Researcher: The target is a plasmid stabilization system protein from Flavobacteriales, and the site spans helices, strands and loops. Its sequence is: MSYNVVYHTQVKNDVLRAKGWYKTKQSGLEKHFSAAVTDTIKALISNPFLFEVKYKTVRTAYTAVFPYAVHYHVNEETKTITVLGVFHTALSPENWLKRQ

The starting binder is an antibody Fv, numbered sequentially along each chain: VH: EVQLVESGGGLVQPGGSLKLSCAASGFTFSNFWMNWVRQAPGKGLEWVARIMTKSSSYDTYYADSVKDRFTISRDDSKNTAYLQMNNLKTEDTAVYYCARDMVPNLANFYYWGQGTLVTVSS VL: QTVVTQEPSLTVSPGGTVTLTCGSSTGIDGFIPTANWVQQKPGQAPRGLIGSTSNRVSGTPARFSGSLLGGKAALTLSGVQPEDEAEYYCLLNYVSGMVFGGGTKLTVL

Folding the sequences together gives this model.
Amino acid sequence: MSYNVVYHTQVKNDVLRAKGWYKTKQSGLEKHFSAAVTDTIKALISNPFLFEVKYKTVRTAYTAVFPYAVHYHVNEETKTITVLGVFHTALSPENWLKRQ
Amino acid sequence: EVQLVESGGGLVQPGGSLKLSCAASGFTFSNFWMNWVRQAPGKGLEWVARIMTKSSSYDTYYADSVKDRFTISRDDSKNTAYLQMNNLKTEDTAVYYCARDMVPNLANFYYWGQGTLVTVSS
Amino acid sequence: QTVVTQEPSLTVSPGGTVTLTCGSSTGIDGFIPTANWVQQKPGQAPRGLIGSTSNRVSGTPARFSGSLLGGKAALTLSGVQPEDEAEYYCLLNYVSGMVFGGGTKLTVL
Repeated sequence: MSYNVVYHTQVKNDVLRAKGWYKTKQSGLEKHFSAAVTDTIKALISNPFLFEVKYKTVRTAYTAVFPYAVHYHVNEETKTITVLGVFHTALSPENWLKRQ
Repeated sequence: EVQLVESGGGLVQPGGSLKLSCAASGFTFSNFWMNWVRQAPGKGLEWVARIMTKSSSYDTYYADSVKDRFTISRDDSKNTAYLQMNNLKTEDTAVYYCARDMVPNLANFYYWGQGTLVTVSS
Repeated sequence: QTVVTQEPSLTVSPGGTVTLTCGSSTGIDGFIPTANWVQQKPGQAPRGLIGSTSNRVSGTPARFSGSLLGGKAALTLSGVQPEDEAEYYCLLNYVSGMVFGGGTKLTVL
């Protein structure tokens, strides 16, 4: 059983913005950040229900070391995982609530 | 259930070698960074080594106290992490734990194994 | 060269509130390093409580909360129970590794 994965149009920008910031702090750190996001997405795909629902139907999966979370929801009828965003854990809810 | 089981500890003379194993189950091992942490008798916790995932090219990091003597590795097909310890010293005497890196919102009861004792003495 | 400093011991009455602190010689800002808290009871393996400064690990009682307070990490226990008697380690989690504090022995009297 496999799920289709789709990404909100702004997810690429979420990742690029964070990578840009980390690169200014230390060269190479942006590669570890993007790898941490990749691993987190692989983990949620391996078990879409492992991570808790945070609001409505949206689940959050935290990255290793970096203070970021992948926000996603699962549509069981269409077997679709929708990645809504990659957000800093201190970001106010209004910013991620717009992605639905 | 997440489980980490360390093995390979024992008594060894200074200058000797030992290889520890950490068998993992109950989670997708290949998605997680793995660490070794040790605790000398009556002392606090000390981080020893880290190995990252394939996404990070299996990058490794070591505490200064063990650098060039210890080597961390992993075999994702066997869900196992390893710590090769060479040129052992009496100050390496400790219980060695393997630990999955902390992921705050995962449902599990244990991020740490039960430990394996390494004793380095003449 | 980072040194992580914790109170060596603290005492609290059952039902009371206590705050453990974790200071760093190189600073804690909530980006990298993140602060994490680990509990260890005598004769037992350590167990994670708080990751990423404030996020409870699944199964961590709600009476445990983590925060940043004046450039230090803080672990606050509200409504302390006798079973909370343990040693509590702060650790700073960098990409290049972890740095543990010396631990705080919490006594519940």

How do they meet?

Modeller: The heavy chain's loops cover target His32, Asp39, Leu50 and Tyr62, among others, while the light chain reaches target Trp21, Val65 and Phe66. Every structure and binding effect here is computed, and none is measured.

Researcher: Would you expect heavy Ser56→Gln with light Ile32→Val to loosen the hold? The serine grazes target His32 and Ala35, and the isoleucine rests on target Val65 and Phe66.

Modeller: Yes, the predicted hold loosens, so the starting design remains the current lead. This mutant has no reliable modelled structure, so contacts cannot explain the result, and neither change can be blamed alone.

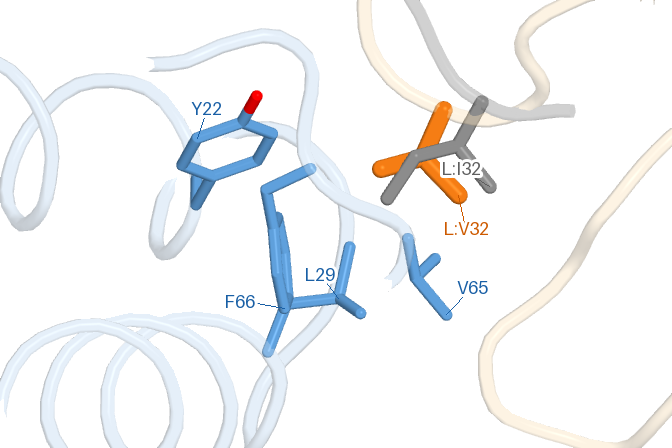
Light Ile32→Val near target Tyr22, Val65 and Phe66, with the old side chain gray, the new one orange and target residues blue. In every panel, a dashed line is a polar contact in that particular model; the discussion ignores those that don't recur across predictions.

Researcher: Heavy Met52 lies against target His32, and light Thr34 skims target Val65 and Pro67. Is heavy Met52→Gln with light Thr34→Met an improvement?

Modeller: No, a large predicted regression. The mutant's placement is uncertain. Polar glutamine may replace methionine's packing poorly, but the two changes cannot be separated.

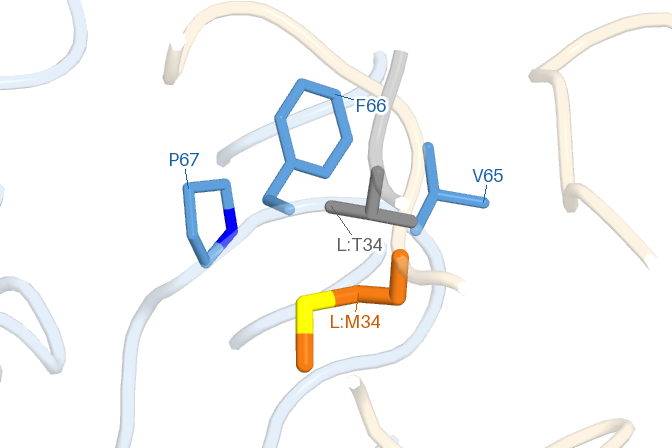
Light Thr34→Met beside target Val65, Phe66 and Pro67.

Researcher: Light Phe31, in CDR-L1, contacts target Trp21 and His88. Is the binder worse after light Phe31→Asn?

Modeller: No, it is predicted to bind better and becomes the current lead. Asparagine still meets Trp21 and adds a hydrogen bond to target Tyr22, while light Ser58 gains one to target Glu52. This aromatic patch also offers polar groups, which probably suit a small amide better than a phenyl ring.

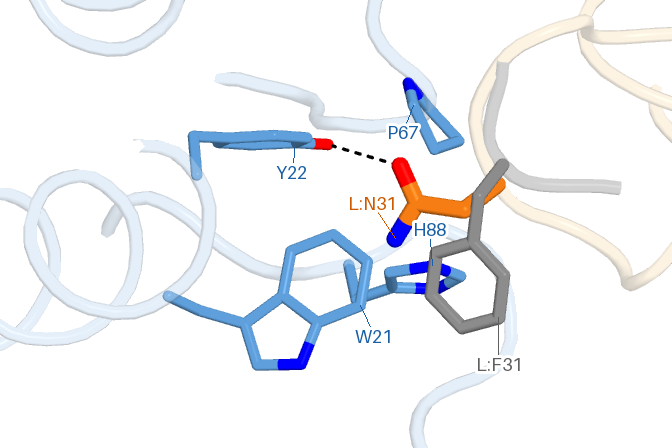
Light Phe31→Asn among target Trp21, Tyr22, Pro67 and His88.

Researcher: What is the impact of heavy Thr28→Val with heavy Ser55→Gly? The threonine just reaches target Ser46, while the serine sits on target Ala35 and hydrogen-bonds to target Asp39.

Modeller: Predicted binding strength decreases. Valine settles against Ser46, but glycine loses the Asp39 bond and most of the Ala35 contact, and light Ile32 leaves target Tyr22. The missing serine hydroxyl is a plausible cause, though it is not isolated.

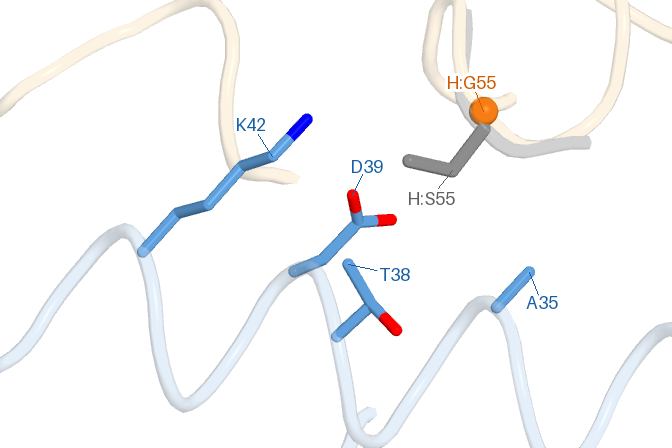
Heavy Ser55→Gly beside target Ala35, Thr38, Asp39 and Lys42.

Researcher: Gain, loss or no change from heavy Ser55→Glu with heavy Asp59→Arg? In the current lead, that serine bonds to target Asp39, and the aspartate only brushes target His32.

Modeller: A large predicted loss. Glutamate contacts target Ala35 and Thr38, arginine lies against His32, and heavy Trp33 gains a bond to Asp39. Replacing a hydrogen-bond donor with a negative charge near Asp39 may outweigh all that, although the arginine could also contribute.

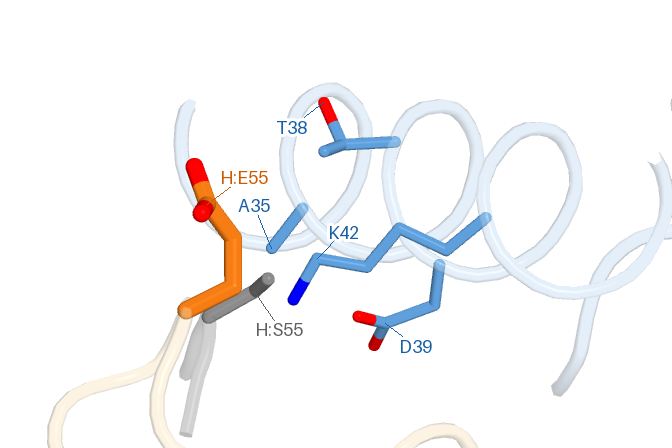
Heavy Ser55→Glu beside target Ala35, Thr38, Asp39 and Lys42.

Researcher: Light Gly30 has only glancing contact with target Pro67 and His88. Would light Gly30→Asp loosen the hold?

Modeller: No, the predicted hold is about the same, so the current lead stays. Aspartate rests on His88 and bonds to it through its own backbone, but light Thr34 loses its bond to the target Val65 backbone. The effects may cancel.

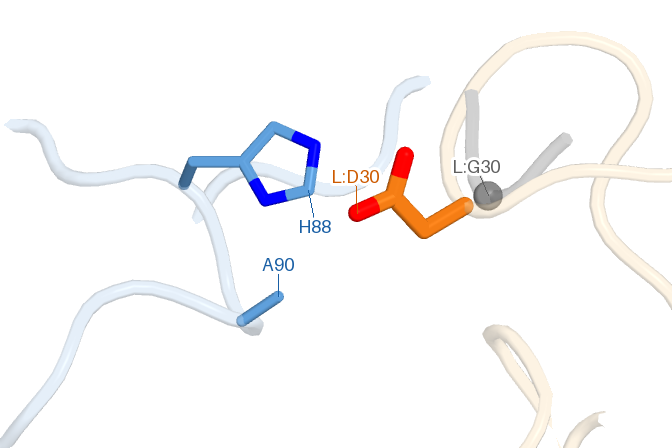
Light Gly30→Asp near target His88 and Ala90.

Researcher: Does light Thr34→Leu with light Ser58→Thr improve binding? Thr34 bonds to the target Val65 backbone and touches target Pro67, and Ser58 bonds to target Glu52.

Modeller: No, the prediction is a regression. Leucine keeps the Pro67 contact, but both hydrogen bonds disappear. Heavy Asn31 also leaves target Ala43, while heavy Ser55 gains a bond to target Lys42. Giving up two polar contacts together may be the cost.

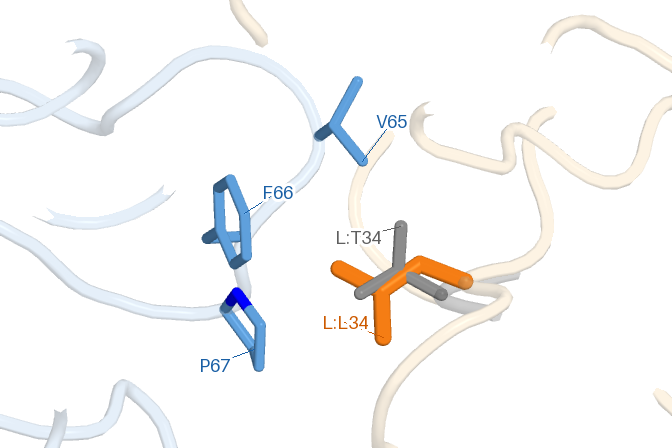
Light Thr34→Leu beside target Val65, Phe66 and Pro67.

Researcher: Heavy Asp101 grazes target Ala64 and Val65, and light Ser52 skirts target Tyr62, Phe66, Pro67 and Thr89. Is heavy Asp101→Pro with light Ser52→Arg worse than the current lead?

Modeller: Yes, it is predicted to bind worse. Proline makes no lasting contact, while arginine lies on Tyr62 and bonds to the backbones of target Thr63 and Phe66. Heavy Ser56 gains a bond to target His32, but light Ile32 and Thr34 lose contacts with Val65. Arginine may displace its neighbours, or proline may distort CDR-H3.

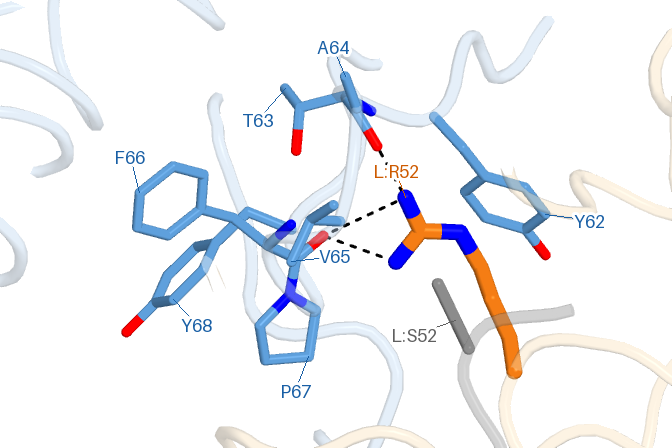
Light Ser52→Arg along target Tyr62 through Tyr68.

Researcher: How do light Asn31→Asp and light Thr34→Val together affect binding? The asparagine meets target Trp21 and Tyr22, and the threonine meets target Val65 and Pro67.

Modeller: Predicted strength is essentially unaffected, and neither change is kept. Aspartate hydrogen-bonds to both Trp21 and Tyr22. Valine retains Pro67 but has no hydroxyl for the Val65 backbone, so one bond may be compensating for another.

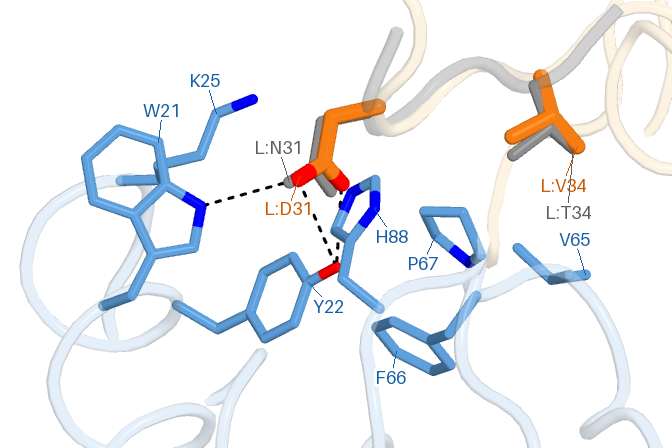
Light Asn31→Asp and Thr34→Val near target Trp21, Tyr22, Val65 and Pro67.

Researcher: Heavy Asn105, in CDR-H3, bonds to the target Thr60 backbone. Gain, loss or no change from heavy Asn105→Phe?

Modeller: No real change is predicted, so the current lead stands. Phenylalanine gives up that bond and scarcely reaches target Tyr62, but heavy Leu106 gains contact with target Glu52, perhaps making up the difference.

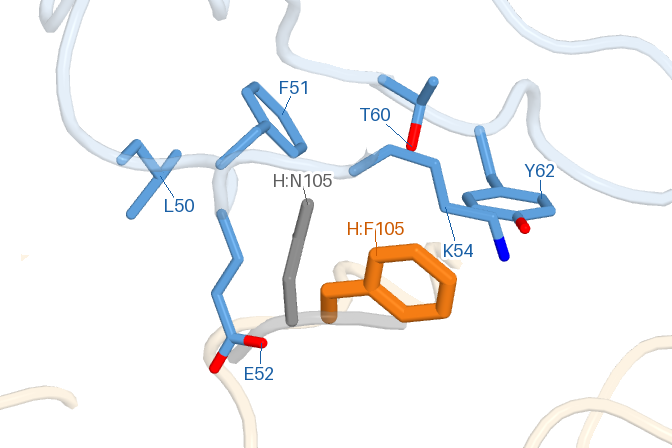
Heavy Asn105→Phe near target Glu52, Thr60 and Tyr62.

Researcher: Would light Thr34→His alone loosen the hold, given the threonine's contacts with target Val65 and Pro67?

Modeller: No, the modelled hold is much the same, and threonine stays. Histidine keeps the Val65 backbone bond without the Pro67 packing. Heavy Asn105 gains a bond to the target Tyr62 backbone, while other contacts go, including light Ser58's bond to target Glu52. A larger side chain apparently can fit here.

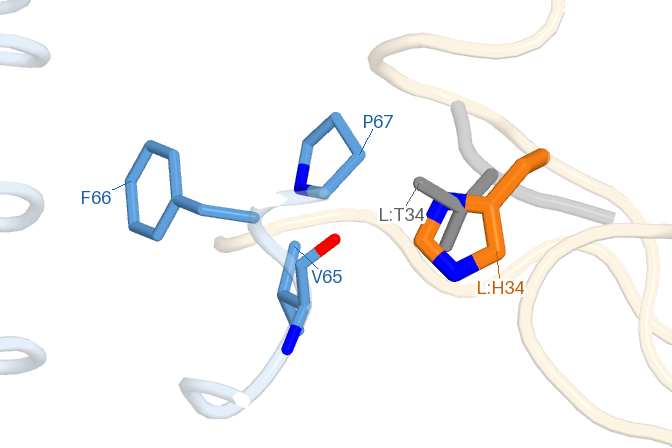
Light Thr34→His beside target Val65, Phe66 and Pro67.

Researcher: Is heavy Thr28→Pro with light Ile32→Val an improvement? The threonine brushes target Ser46, and the isoleucine contacts target Tyr22, Val65 and Phe66.

Modeller: Yes, a large predicted improvement, and both changes enter the current lead. Proline nestles against target Ala43 and Leu50, heavy Asn31 bonds to target Asp39, and heavy Phe32 reaches Leu50. Valine keeps only Phe66. Rigid, nonpolar proline may seat CDR-H1 better. Valine also appears in an earlier losing pair, but neither change is tested alone.

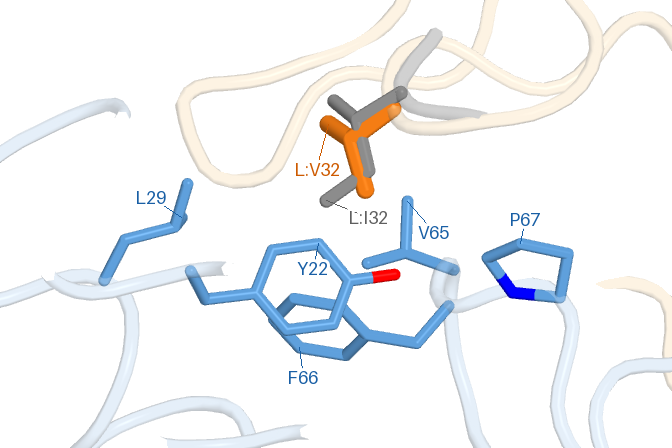
Light Ile32→Val near target Tyr22, Val65, Phe66 and Pro67.

Researcher: Heavy Phe27 has no stable target contact, and heavy Ala107 bonds backbone to backbone with target Leu50. Is the binder worse after heavy Phe27→Thr and Ala107→Phe?

Modeller: No, it is predicted to bind about the same, and neither is kept. The threonine stays off the target. The new phenylalanine preserves the backbone bond and adds packing against target Phe51 and Glu52. Losses elsewhere, including hydrogen bonds to target Asp39 and Glu52, may offset the gains.

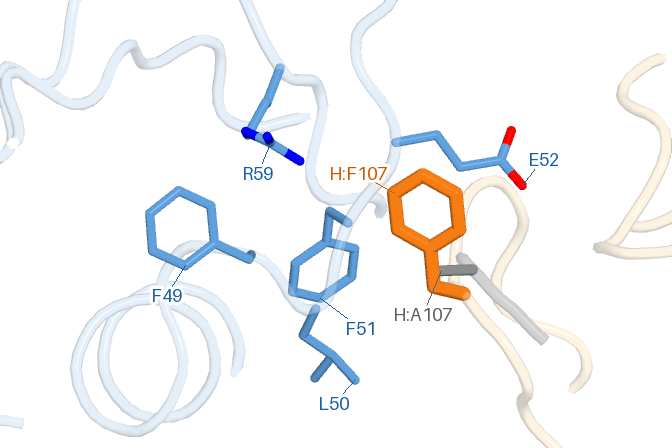
Heavy Ala107→Phe near target Leu50, Phe51 and Glu52.

Researcher: What is the impact of heavy Asn105→Leu with heavy Leu106→Phe? Asn105 now hydrogen-bonds to target Glu52 and Thr60 and touches target Tyr62, while Leu106 covers target Leu50 and Phe51.

Modeller: Computed binding strength decreases. The new leucine contacts only Phe51, the phenylalanine only Leu50, and heavy Ala107 loses its bond to Leu50. Losing the polar network probably matters. Asn105 has fewer bonds in the earlier lead, which could explain why phenylalanine is tolerated there, but the change at heavy 106 may share the blame.

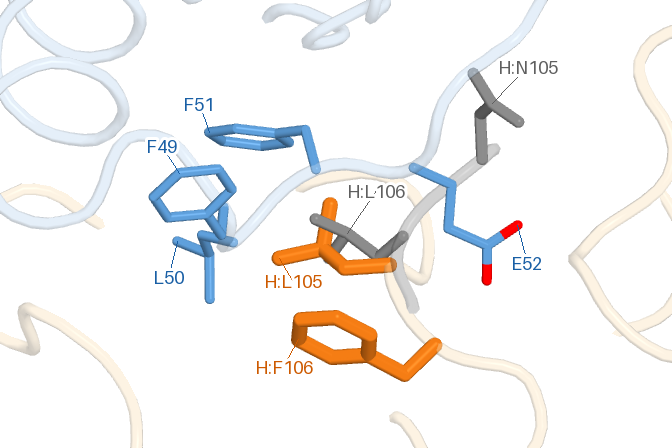
Heavy Asn105→Leu and Leu106→Phe near target Leu50, Phe51 and Glu52, with the old binder laid onto the new pose.

Researcher: Gain, loss or no change from heavy Asn31→Tyr with heavy Trp33→Tyr? The asparagine bonds to target Asp39 and touches target Lys42, and the tryptophan covers target Ala64 and Val65.

Modeller: A predicted gain, making this mutant the current lead. Heavy Tyr31 trades the hydrogen bond for packing across target Asp39, Lys42 and Ala43, while heavy Tyr33 keeps the tryptophan's partners. Broader coverage of the helix may help, though either change could be responsible.

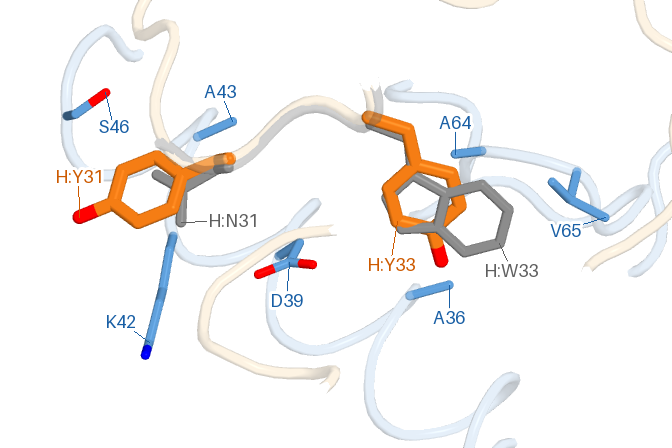
Heavy Asn31→Tyr and Trp33→Tyr near target Asp39, Lys42, Ala43, Ala64 and Val65.

Researcher: Which design ranks highest overall?

Modeller: That one, predicted to bind far better than the start. It carries heavy Thr28→Pro, Asn31→Tyr and Trp33→Tyr, with light Phe31→Asn and Ile32→Val: VH: EVQLVESGGGLVQPGGSLKLSCAASGFPFSYFYMNWVRQAPGKGLEWVARIMTKSSSYDTYYADSVKDRFTISRDDSKNTAYLQMNNLKTEDTAVYYCARDMVPNLANFYYWGQGTLVTVSS VL: QTVVTQEPSLTVSPGGTVTLTCGSSTGIDGNVPTANWVQQKPGQAPRGLIGSTSNRVSGTPARFSGSLLGGKAALTLSGVQPEDEAEYYCLLNYVSGMVFGGGTKLTVL

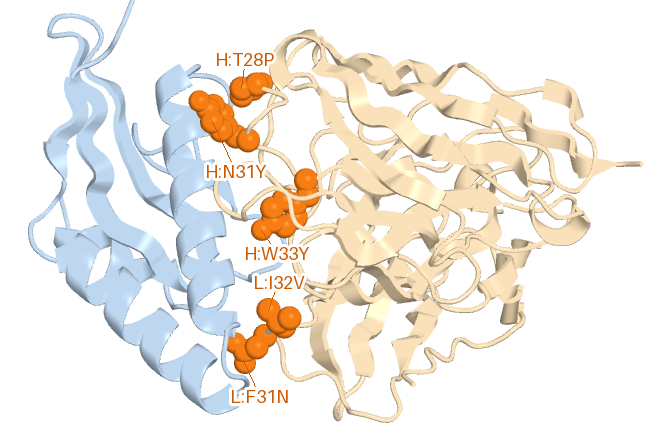
The whole final complex, with the target pale blue, the binder pale orange and side chains that differ from the start as orange spheres.

Researcher: What does this target want from a binder?

Modeller: Along the target helix from His32 to Ala43, the predictions favor packing from heavy Pro28, Tyr31 and Met52, with small hydroxyl side chains at heavy 53 and 55 for target Asp39. In CDR-H3, they favor polar Asn105 for target Glu52 and Thr60, and aliphatic Leu106 for target Leu50 and Phe51. Heavy Tyr33 and light Val32 cover the nonpolar target stretch from Ala64 to Phe66. Much of this rests on paired changes or contacts alone. The clearest single preference is for a small polar residue at light 31, beside target Trp21 and Tyr22.

With the same caution about pairs, the predictions argue against glycine or an acid at heavy 55, and against stripping several hydrogen bonds at once. Extra contacts offer little predicted benefit when they cost existing ones.